# Reading side-chain changes in a nanobody designed against RsbW

The target was the serine/threonine-protein kinase RsbW from Eubacteriales.

Target sequence: MLLFKKEIVGANPQMVRGLVREIMECIESWHHLEEEEDYEFRLIINELIVNGIVHGNKCFDDKVLTVIVHALDDNTISICIRDQGGGFNYREIERGIFPCDSFLLLERGRGLKIVQSICDDIKFSKNGSWISVKKSIKS

Starting nanobody (both chains numbered sequentially): EVQLVESGGGLVQPGRSLTLSCAASGFTFSGYDVGWYRQAPGKQRELVAAILRKRIYYADSVKGRFTISRDNAKNSIYLQMNSLRPEDTALYYCAAVDQEDFFNEYWGQGTQVTVSS

In silico complex, binder last:
């Protein structure tokens, strides 16, 4: 079931708070989240969006960021972020090397390695243009 | 005035240990994610270790050698650094990020750790 879909042209770091809030409102209207789950979803969504804006699109005003959130079943959510950048070396990320760990301090990201540590599954496209994360909600 | 003040850096020989401390004033670490970052000359700043509510993260390069801890009563966080290597040489920063607003963050000025013979 589609919970959220948005395409944003020229997304920038100032939009991140509002976008995270919109997505969380959609998830919470579909399923109750305990405090720890709310925190973990907000962290995942924040890091994925920041990654797409800063490292994928490089904050260029003509690039599109696509966010898609699905309920896969009664307690599992898929979050997909797609950018129009050239991607980055996801093989290094899988080996624990973060090619984009350096973030703008104000737009602070803690890295996709942290997302990987708290989600159930993470997948990357071959060219690095999208990331898909799956996370289950405990009832 | 909100401040994070690191201490405990210095020059040490390879294989030795150091403990870094970070004390907060003007706010409490309660309700914040806390972590240690480092930046070597000519390199990008990297996350070394973090406490994320109930989870602890370590960079692969430091797993098994470094331990992060938090003492809320002393309003302090620590980084125990064992089996130090020359590649651990860097300026180490503590940071705190509001769990309710990830853009509300505080950073220390950094403490230098130098590992050389």
């Amino acid at each position: 079931m589609l919970l959220f879909k948005k395409e944003i042209v020229g997304a920038n770091p100032q939009m991140v708070r509002g976008l995270v809030r919109e997505i969380m409102e959609c998830i919470e209207s579909w399923h109750h989240l305990e405090e720890e789950e709310d925190y973990e979803f907000r962290l995942i969504i924040n890091e994925l969006i920041v990654n797409g804006i800063v490292h994928g699109n490089k904050c260029f005003d003509d690039k599109v960021l696509t966010v898609i959130v699905h309920a896969l079943d009664d307690n599992t959510i898929s979050i997909c972020i797609r950018d129009q950048g050239g991607g980055f070396n996801y093989r290094e990320i899988e080996r624990g090397i973060f090619p984009c760990d350096s973030f703008l301090l104000l737009e602070r990201g803690r890295g996709l390695k942290i997302v990987q540590s708290i989600c159930d599954d993470i997948k990357f496209s071959k060219n690095g243009s999208w990331i898909s994360v799956k996370k289950s909600i405990k009832s | 005035e909100v401040q994070l003040v690191e201490s405990g850096g210095g020059l040490v020989q390879p294989g030795r240990s150091l403990t870094l401390s970070c004390a907060a004033s003007g706010f409490t670490f309660s309700g914040y994610d806390v972590g240690w970052y480092r930046q070597a000359p000519g390199k990008q700043r990297e996350l070394v270790a973090a406490i994320l509510r109930k989870r602890i993260y370590y960079a692969d390069s430091v797993k098994g050698r470094f331990t992060i801890s938090r003492d809320n009563a002393k309003n302090s966080i620590y980084l125990q650094m064992n089996s130090l290597r020359p590649e651990d040489t860097a300026l180490y920063y503590c940071a705190a990020v509001d769990q309710e607003d990830f853009f509300n963050e505080y950073w220390g000025q950094g403490t230098q750790v130098t590992v050389s013979s």

Every structure and outcome here came from prediction, and nothing was measured.

## 1. D101->Q

Binder D101, in CDR3, formed a salt bridge with target R17. With glutamine there, the mutant scored far below the starting design, which remained the reference. No reliable pose emerged. Glutamine can hydrogen-bond but has no charge, so losing the ion pair was the likely cause.

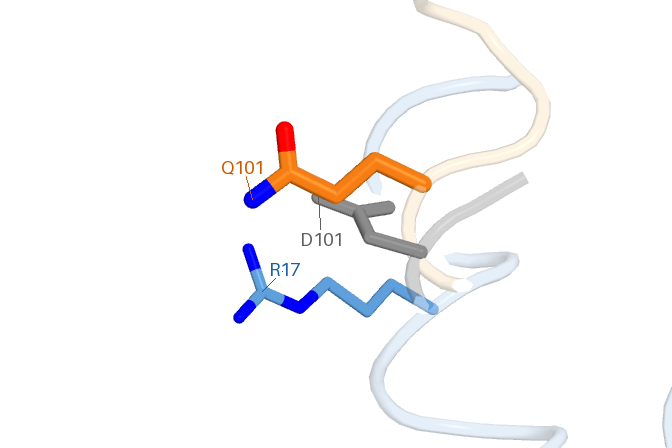
Binder D101->Q beside target R17, with the old side chain gray, the new one orange and target residues blue. Here and below, any dashes link polar atoms that lie close in one sampled model; a bond that most other predictions lack is treated as absent in the text.

## 2. D33->W/V97->G

In CDR1, binder D33 hydrogen-bonded to and rested against target Y39 while pairing with R110. Binder V97, in CDR3, only grazed that arginine. The double mutant ranked far worse and could not be placed confidently. Tryptophan put bulk where a charge had been, and glycine may have loosened the loop, but their effects could not be separated.

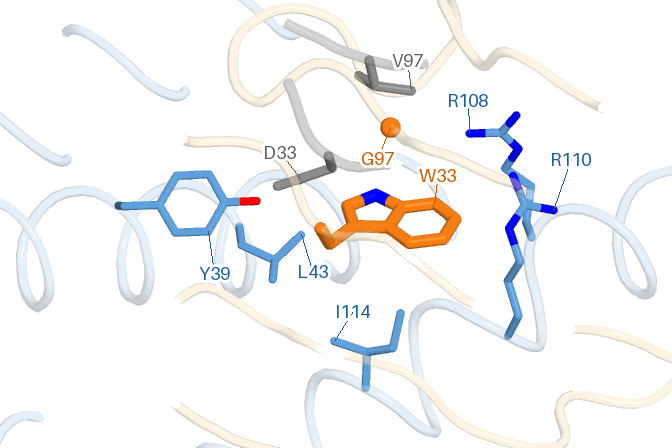
Binder D33->W/V97->G with target Y39, L43, R108, R110 and I114.

## 3. R53->V

Binder R53, in CDR2, lay against target E35, E36 and Y39, forming salt bridges with the glutamates. Valine was predicted to be very harmful, and the binding pose became uncertain. A short hydrophobic side chain presumably lacked both the reach and the charge that this acidic stretch of helix called for.

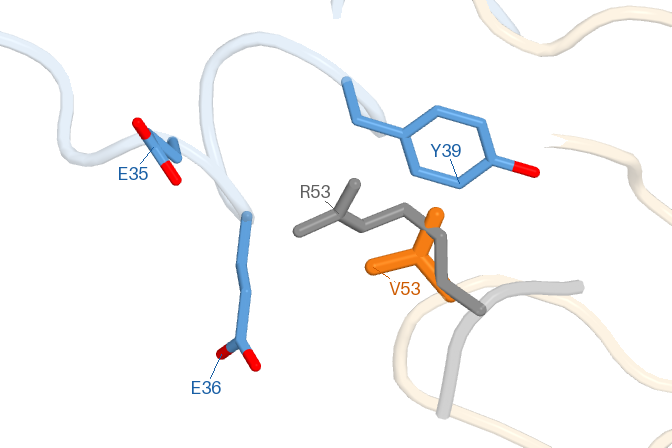
Binder R53->V near target E35, E36 and Y39.

## 4. E100->R

This change reversed the charge of binder E100, a CDR3 residue that just brushed target R42. The modelled interface improved, and the mutant became the reference. The new arginine also only brushed R42, so direct contacts did not explain the gain. A longer-range attraction to the target's acidic residues was one possibility.

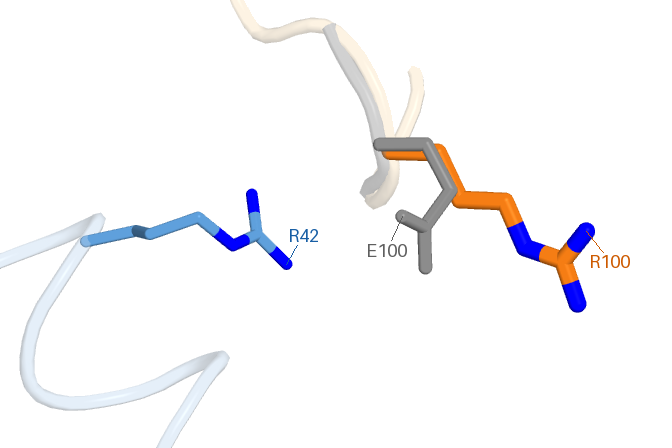
Binder E100->R next to target R42.

## 5. Y57->W

Binder Y57, in CDR2, leaned on target K113 and I114. Tryptophan was predicted to be harmless but brought no advantage, so tyrosine stayed. The larger ring met the same residues, suggesting that either aromatic could cover this part of the helix.

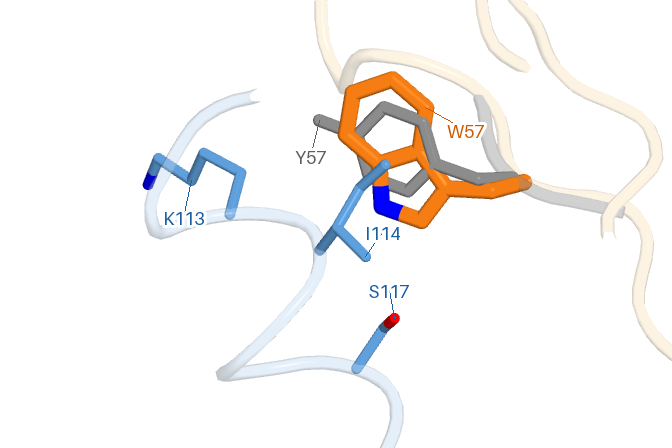
Binder Y57->W with target K113, I114 and S117.

## 6. D101->Q

Glutamine was tried again at binder D101, which still paired with target R17, now with E100->R in place. The mutant ranked worse than the reference. Q101 found no lasting partner, and binder F103 lost its contact with target V16. The salt bridge may therefore have helped seat the neighboring part of CDR3 as well.

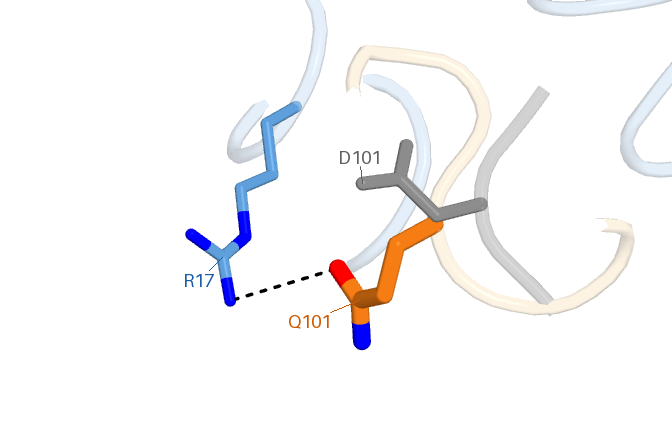
Binder D101->Q and target R17.

## 7. D33->M

Binder D33, the partner of target Y39 and R110, was changed alone this time. Methionine scored far below the reference and yielded no trustworthy pose. Like the earlier tryptophan, it could not reproduce a carboxylate's combination of hydrogen bonding and ion pairing, which was probably what this site needed.

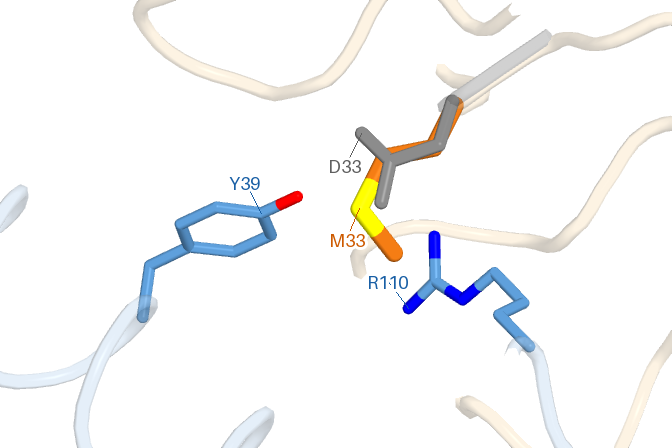
Binder D33->M, laid onto the earlier design's pose, with target Y39 and R110.

## 8. E105->D

Binder E105, in CDR3, had no persistent contact with the target. Shortening it to aspartate left the ranking about level, and the reference was kept. D105 came just within reach of target R108, apparently too marginal a contact to matter.

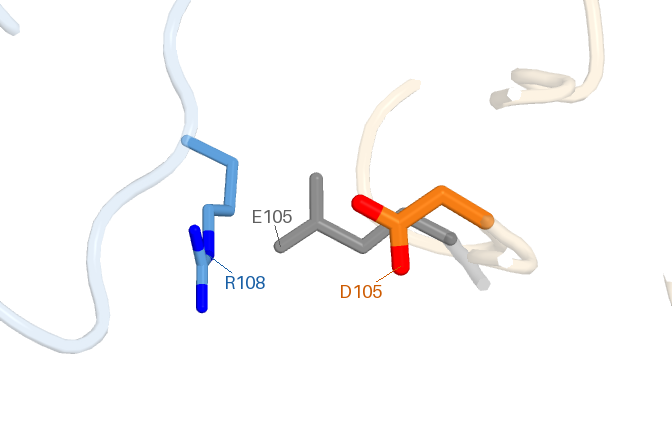
Binder E105->D near target R108.

## 9. L52->V

In the reference, binder L52 of CDR2 lightly touched target Y39, L43, R110 and I114. With valine the modelled interface deteriorated, so leucine was retained.

V52 settled against target Y39, and contacts moved around it. Binder Y57 gained packing and a hydrogen bond with target S117 but left K113, while binder F103 reached target P13. Binder D33 and K54 stopped packing against target Y39 and E36, respectively. The shorter, beta-branched side chain may have disturbed the fit of its neighbors more than the new contacts could repay.

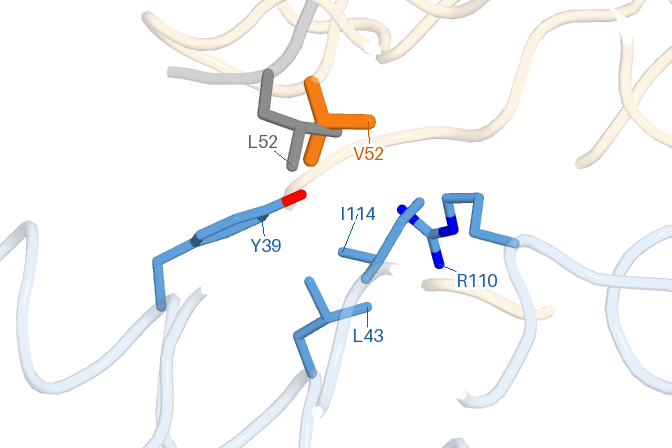
Binder L52->V among target Y39, L43, R110 and I114.

## 10. E105->Q

Binder E105, still without a regular partner, was swapped for its neutral amide. This mutant scored above the reference and replaced it, carrying E100->R along. Q105 had no stable target contact either, so the contacts offered no explanation. Since aspartate had made little difference, removing the negative charge may have been what counted.

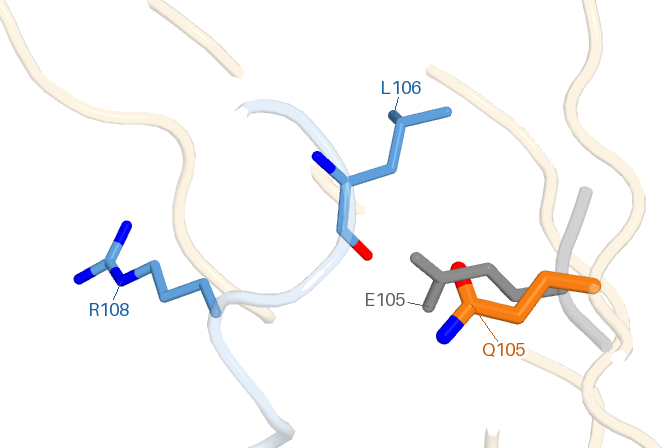
Binder E105->Q with target L106 and R108.

## 11. R55->S/F103->L

Binder R55, in CDR2, formed a salt bridge with target E40, hydrogen-bonded to the S117 backbone and lay against I118. Binder F103, in CDR3, contacted target V16 and E107. Together the changes were predicted to be helpful, and both entered the reference.

The pose shifted. S55 made no sustained contact, while L103 sat against target V16 and R17. Elsewhere, binder D33 gained packing with target R110, binder R53 made a backbone hydrogen bond to target Y39, and binder Q105 met target R108. The new seating plausibly outweighed the lost arginine contacts, although neither change could be credited alone.

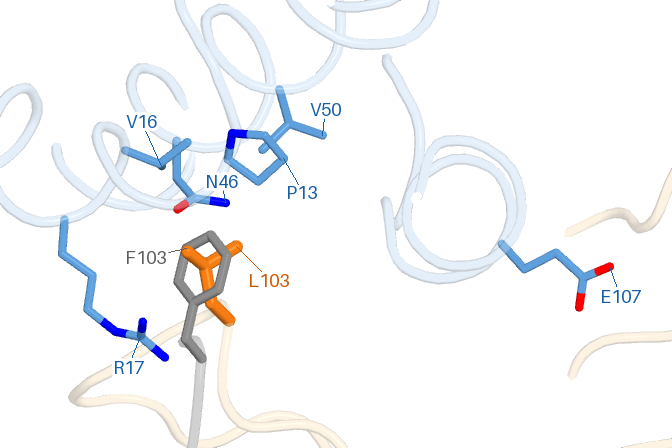
Binder F103->L with target P13, V16, R17, N46, V50 and E107.

## 12. L52->Y

Binder L52 now rested on target I114. Putting tyrosine there ranked far worse, and the change was dropped.

Y52 hydrogen-bonded to the backbone of target L105 and contacted L106 and I114, but the nanobody moved. Binder Y37 and Y57 picked up target L105 and R110, respectively. Meanwhile binder D33 lost its packing and salt bridge with target R110, and binder L47 left target I114. With valine also unfavorable, this position seemed to need leucine's size and shape to keep the surrounding contacts aligned.

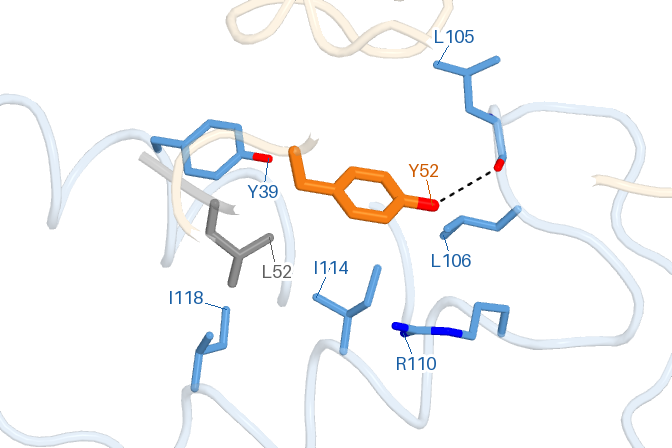
Binder L52->Y among target Y39, L105, L106, R110, I114 and I118.

## 13. R53->G/Q99->F

Binder R53 held its salt bridges to target E35 and E36, along with packing and a backbone hydrogen bond to Y39. Binder Q99, in CDR3, also lay against target Y39 and made a backbone hydrogen bond to R42. The modelled interface deteriorated sharply, leaving no dependable pose. Given the earlier R53->V result, losing the arginine could have been enough, so the effect of Q99->F remained unknown.

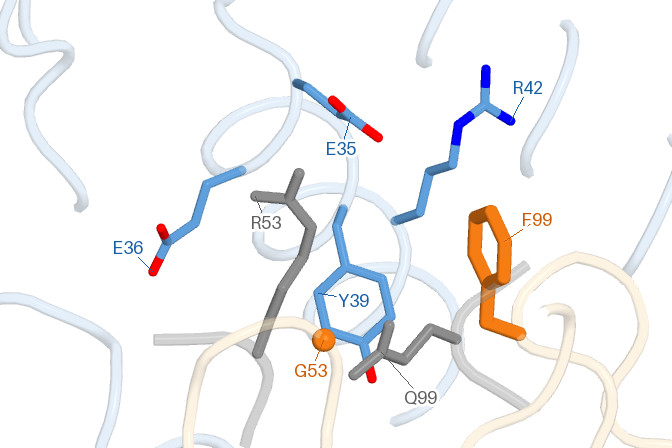
Binder R53->G/Q99->F with target E35, E36, Y39 and R42.

## 14. Y57->D/R100->Y

Binder Y57 covered target K113 and S117, while binder R100 skimmed target R42. This pair of changes scored far below the reference.

D57 kept only the contact with target S117, Y100 grazed target E35 and R42, and binder R53 lost its backbone hydrogen bond to target Y39. Removing the aromatic surface that tryptophan had preserved at position 57 may have hurt, as may giving up the positive charge at 100. The mutant did not distinguish between these.

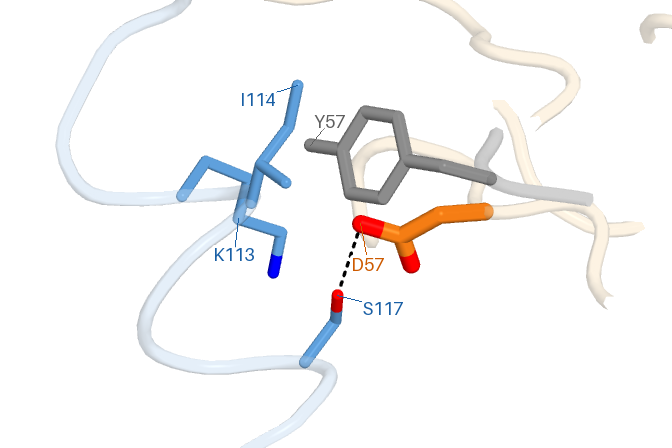
Binder Y57->D beside target K113, I114 and S117.

## 15. R53->E/F102->R

Binder R53 engaged target E35, E36 and Y39, and binder F102, in CDR3, nestled among target Y39, R42, L43, N46 and R110. The combination was predicted to be very harmful, with no convincing placement of the nanobody. In the reference pose, it would have put a glutamate beside glutamates and an arginine beside arginines, so repulsion at either site was a plausible cause.

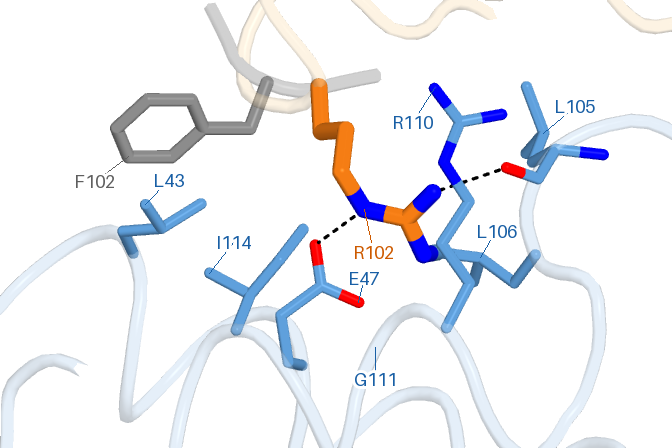
Binder F102->R with target L43, E47, L105, L106, R110, G111 and I114.

## 16. F102->I

Here binder F102 alone was replaced, exchanging the ring amid target Y39, R42, L43, N46 and R110 for a smaller aliphatic group. The mutant ranked far worse, and its pose could not be established. Hydrophobicity alone seemed insufficient. A flat ring can lie against tyrosine and arginine side chains in a way that branched isoleucine probably could not match.

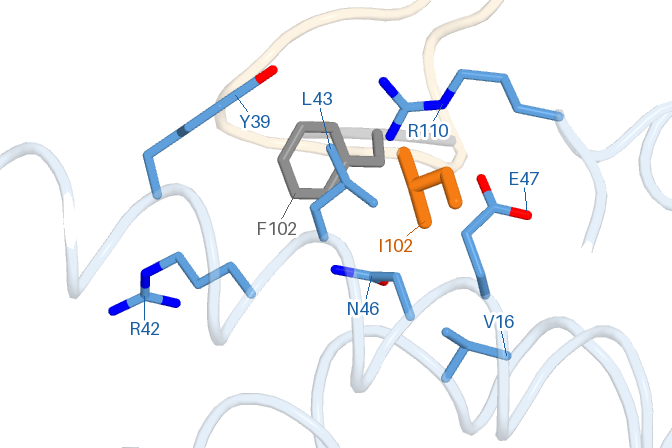
Binder F102->I among target V16, Y39, R42, L43, N46, E47 and R110.

## The resulting design and what the predictions favored

The best design was mutant 11, which carried R55->S/E100->R/F103->L/E105->Q. It ranked far better than the start, although its predicted interface was only moderately confident.

Final sequence: EVQLVESGGGLVQPGRSLTLSCAASGFTFSGYDVGWYRQAPGKQRELVAAILRKSIYYADSVKGRFTISRDNAKNSIYLQMNSLRPEDTALYYCAAVDQRDFLNQYWGQGTQVTVSS

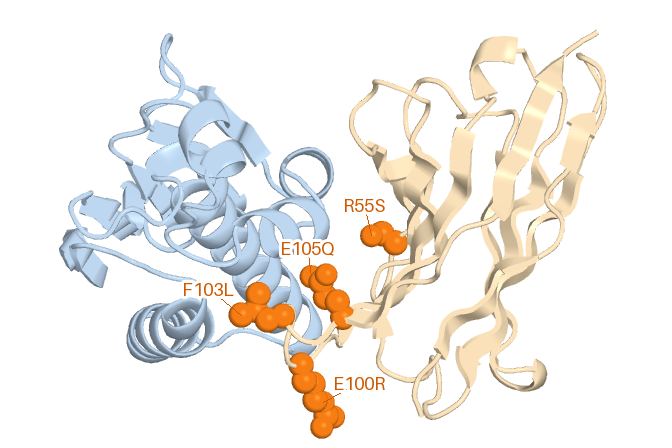
The whole final complex, with the target pale blue, the binder pale orange and side chains that differ from the start as orange spheres.

The predictions favored an aromatic center surrounded by matched charges. Binder F102 supplied the ring among target Y39, R42, L43, N46 and R110. Around it, the binder did best with aspartate at 33 for target Y39 and R110, arginine at 53 for target E35 and E36, and aspartate at 101 for target R17. Each of these positions suffered when changed alone.

In support, the models favored leucine at binder position 52 against target I114 and accepted either aromatic tried at 57 near target K113. Binder L103 covered target V16 and R17, though it was only tested together with S55. At the edge, arginine at binder position 100 and glutamine at 105 were preferred to glutamate, and in the final model Q105 hydrogen-bonded to the backbone of target R108. The binder framework also took part, with L47 on target I114 and R45 bonding to the backbone of target E107 and G109.

The predictions argued against removing the charges at binder positions 33, 53 and 101, replacing the ring at 102, or making 52 smaller or bulkier. New contacts at a changed residue were a poor guide when they came at the expense of established ones nearby.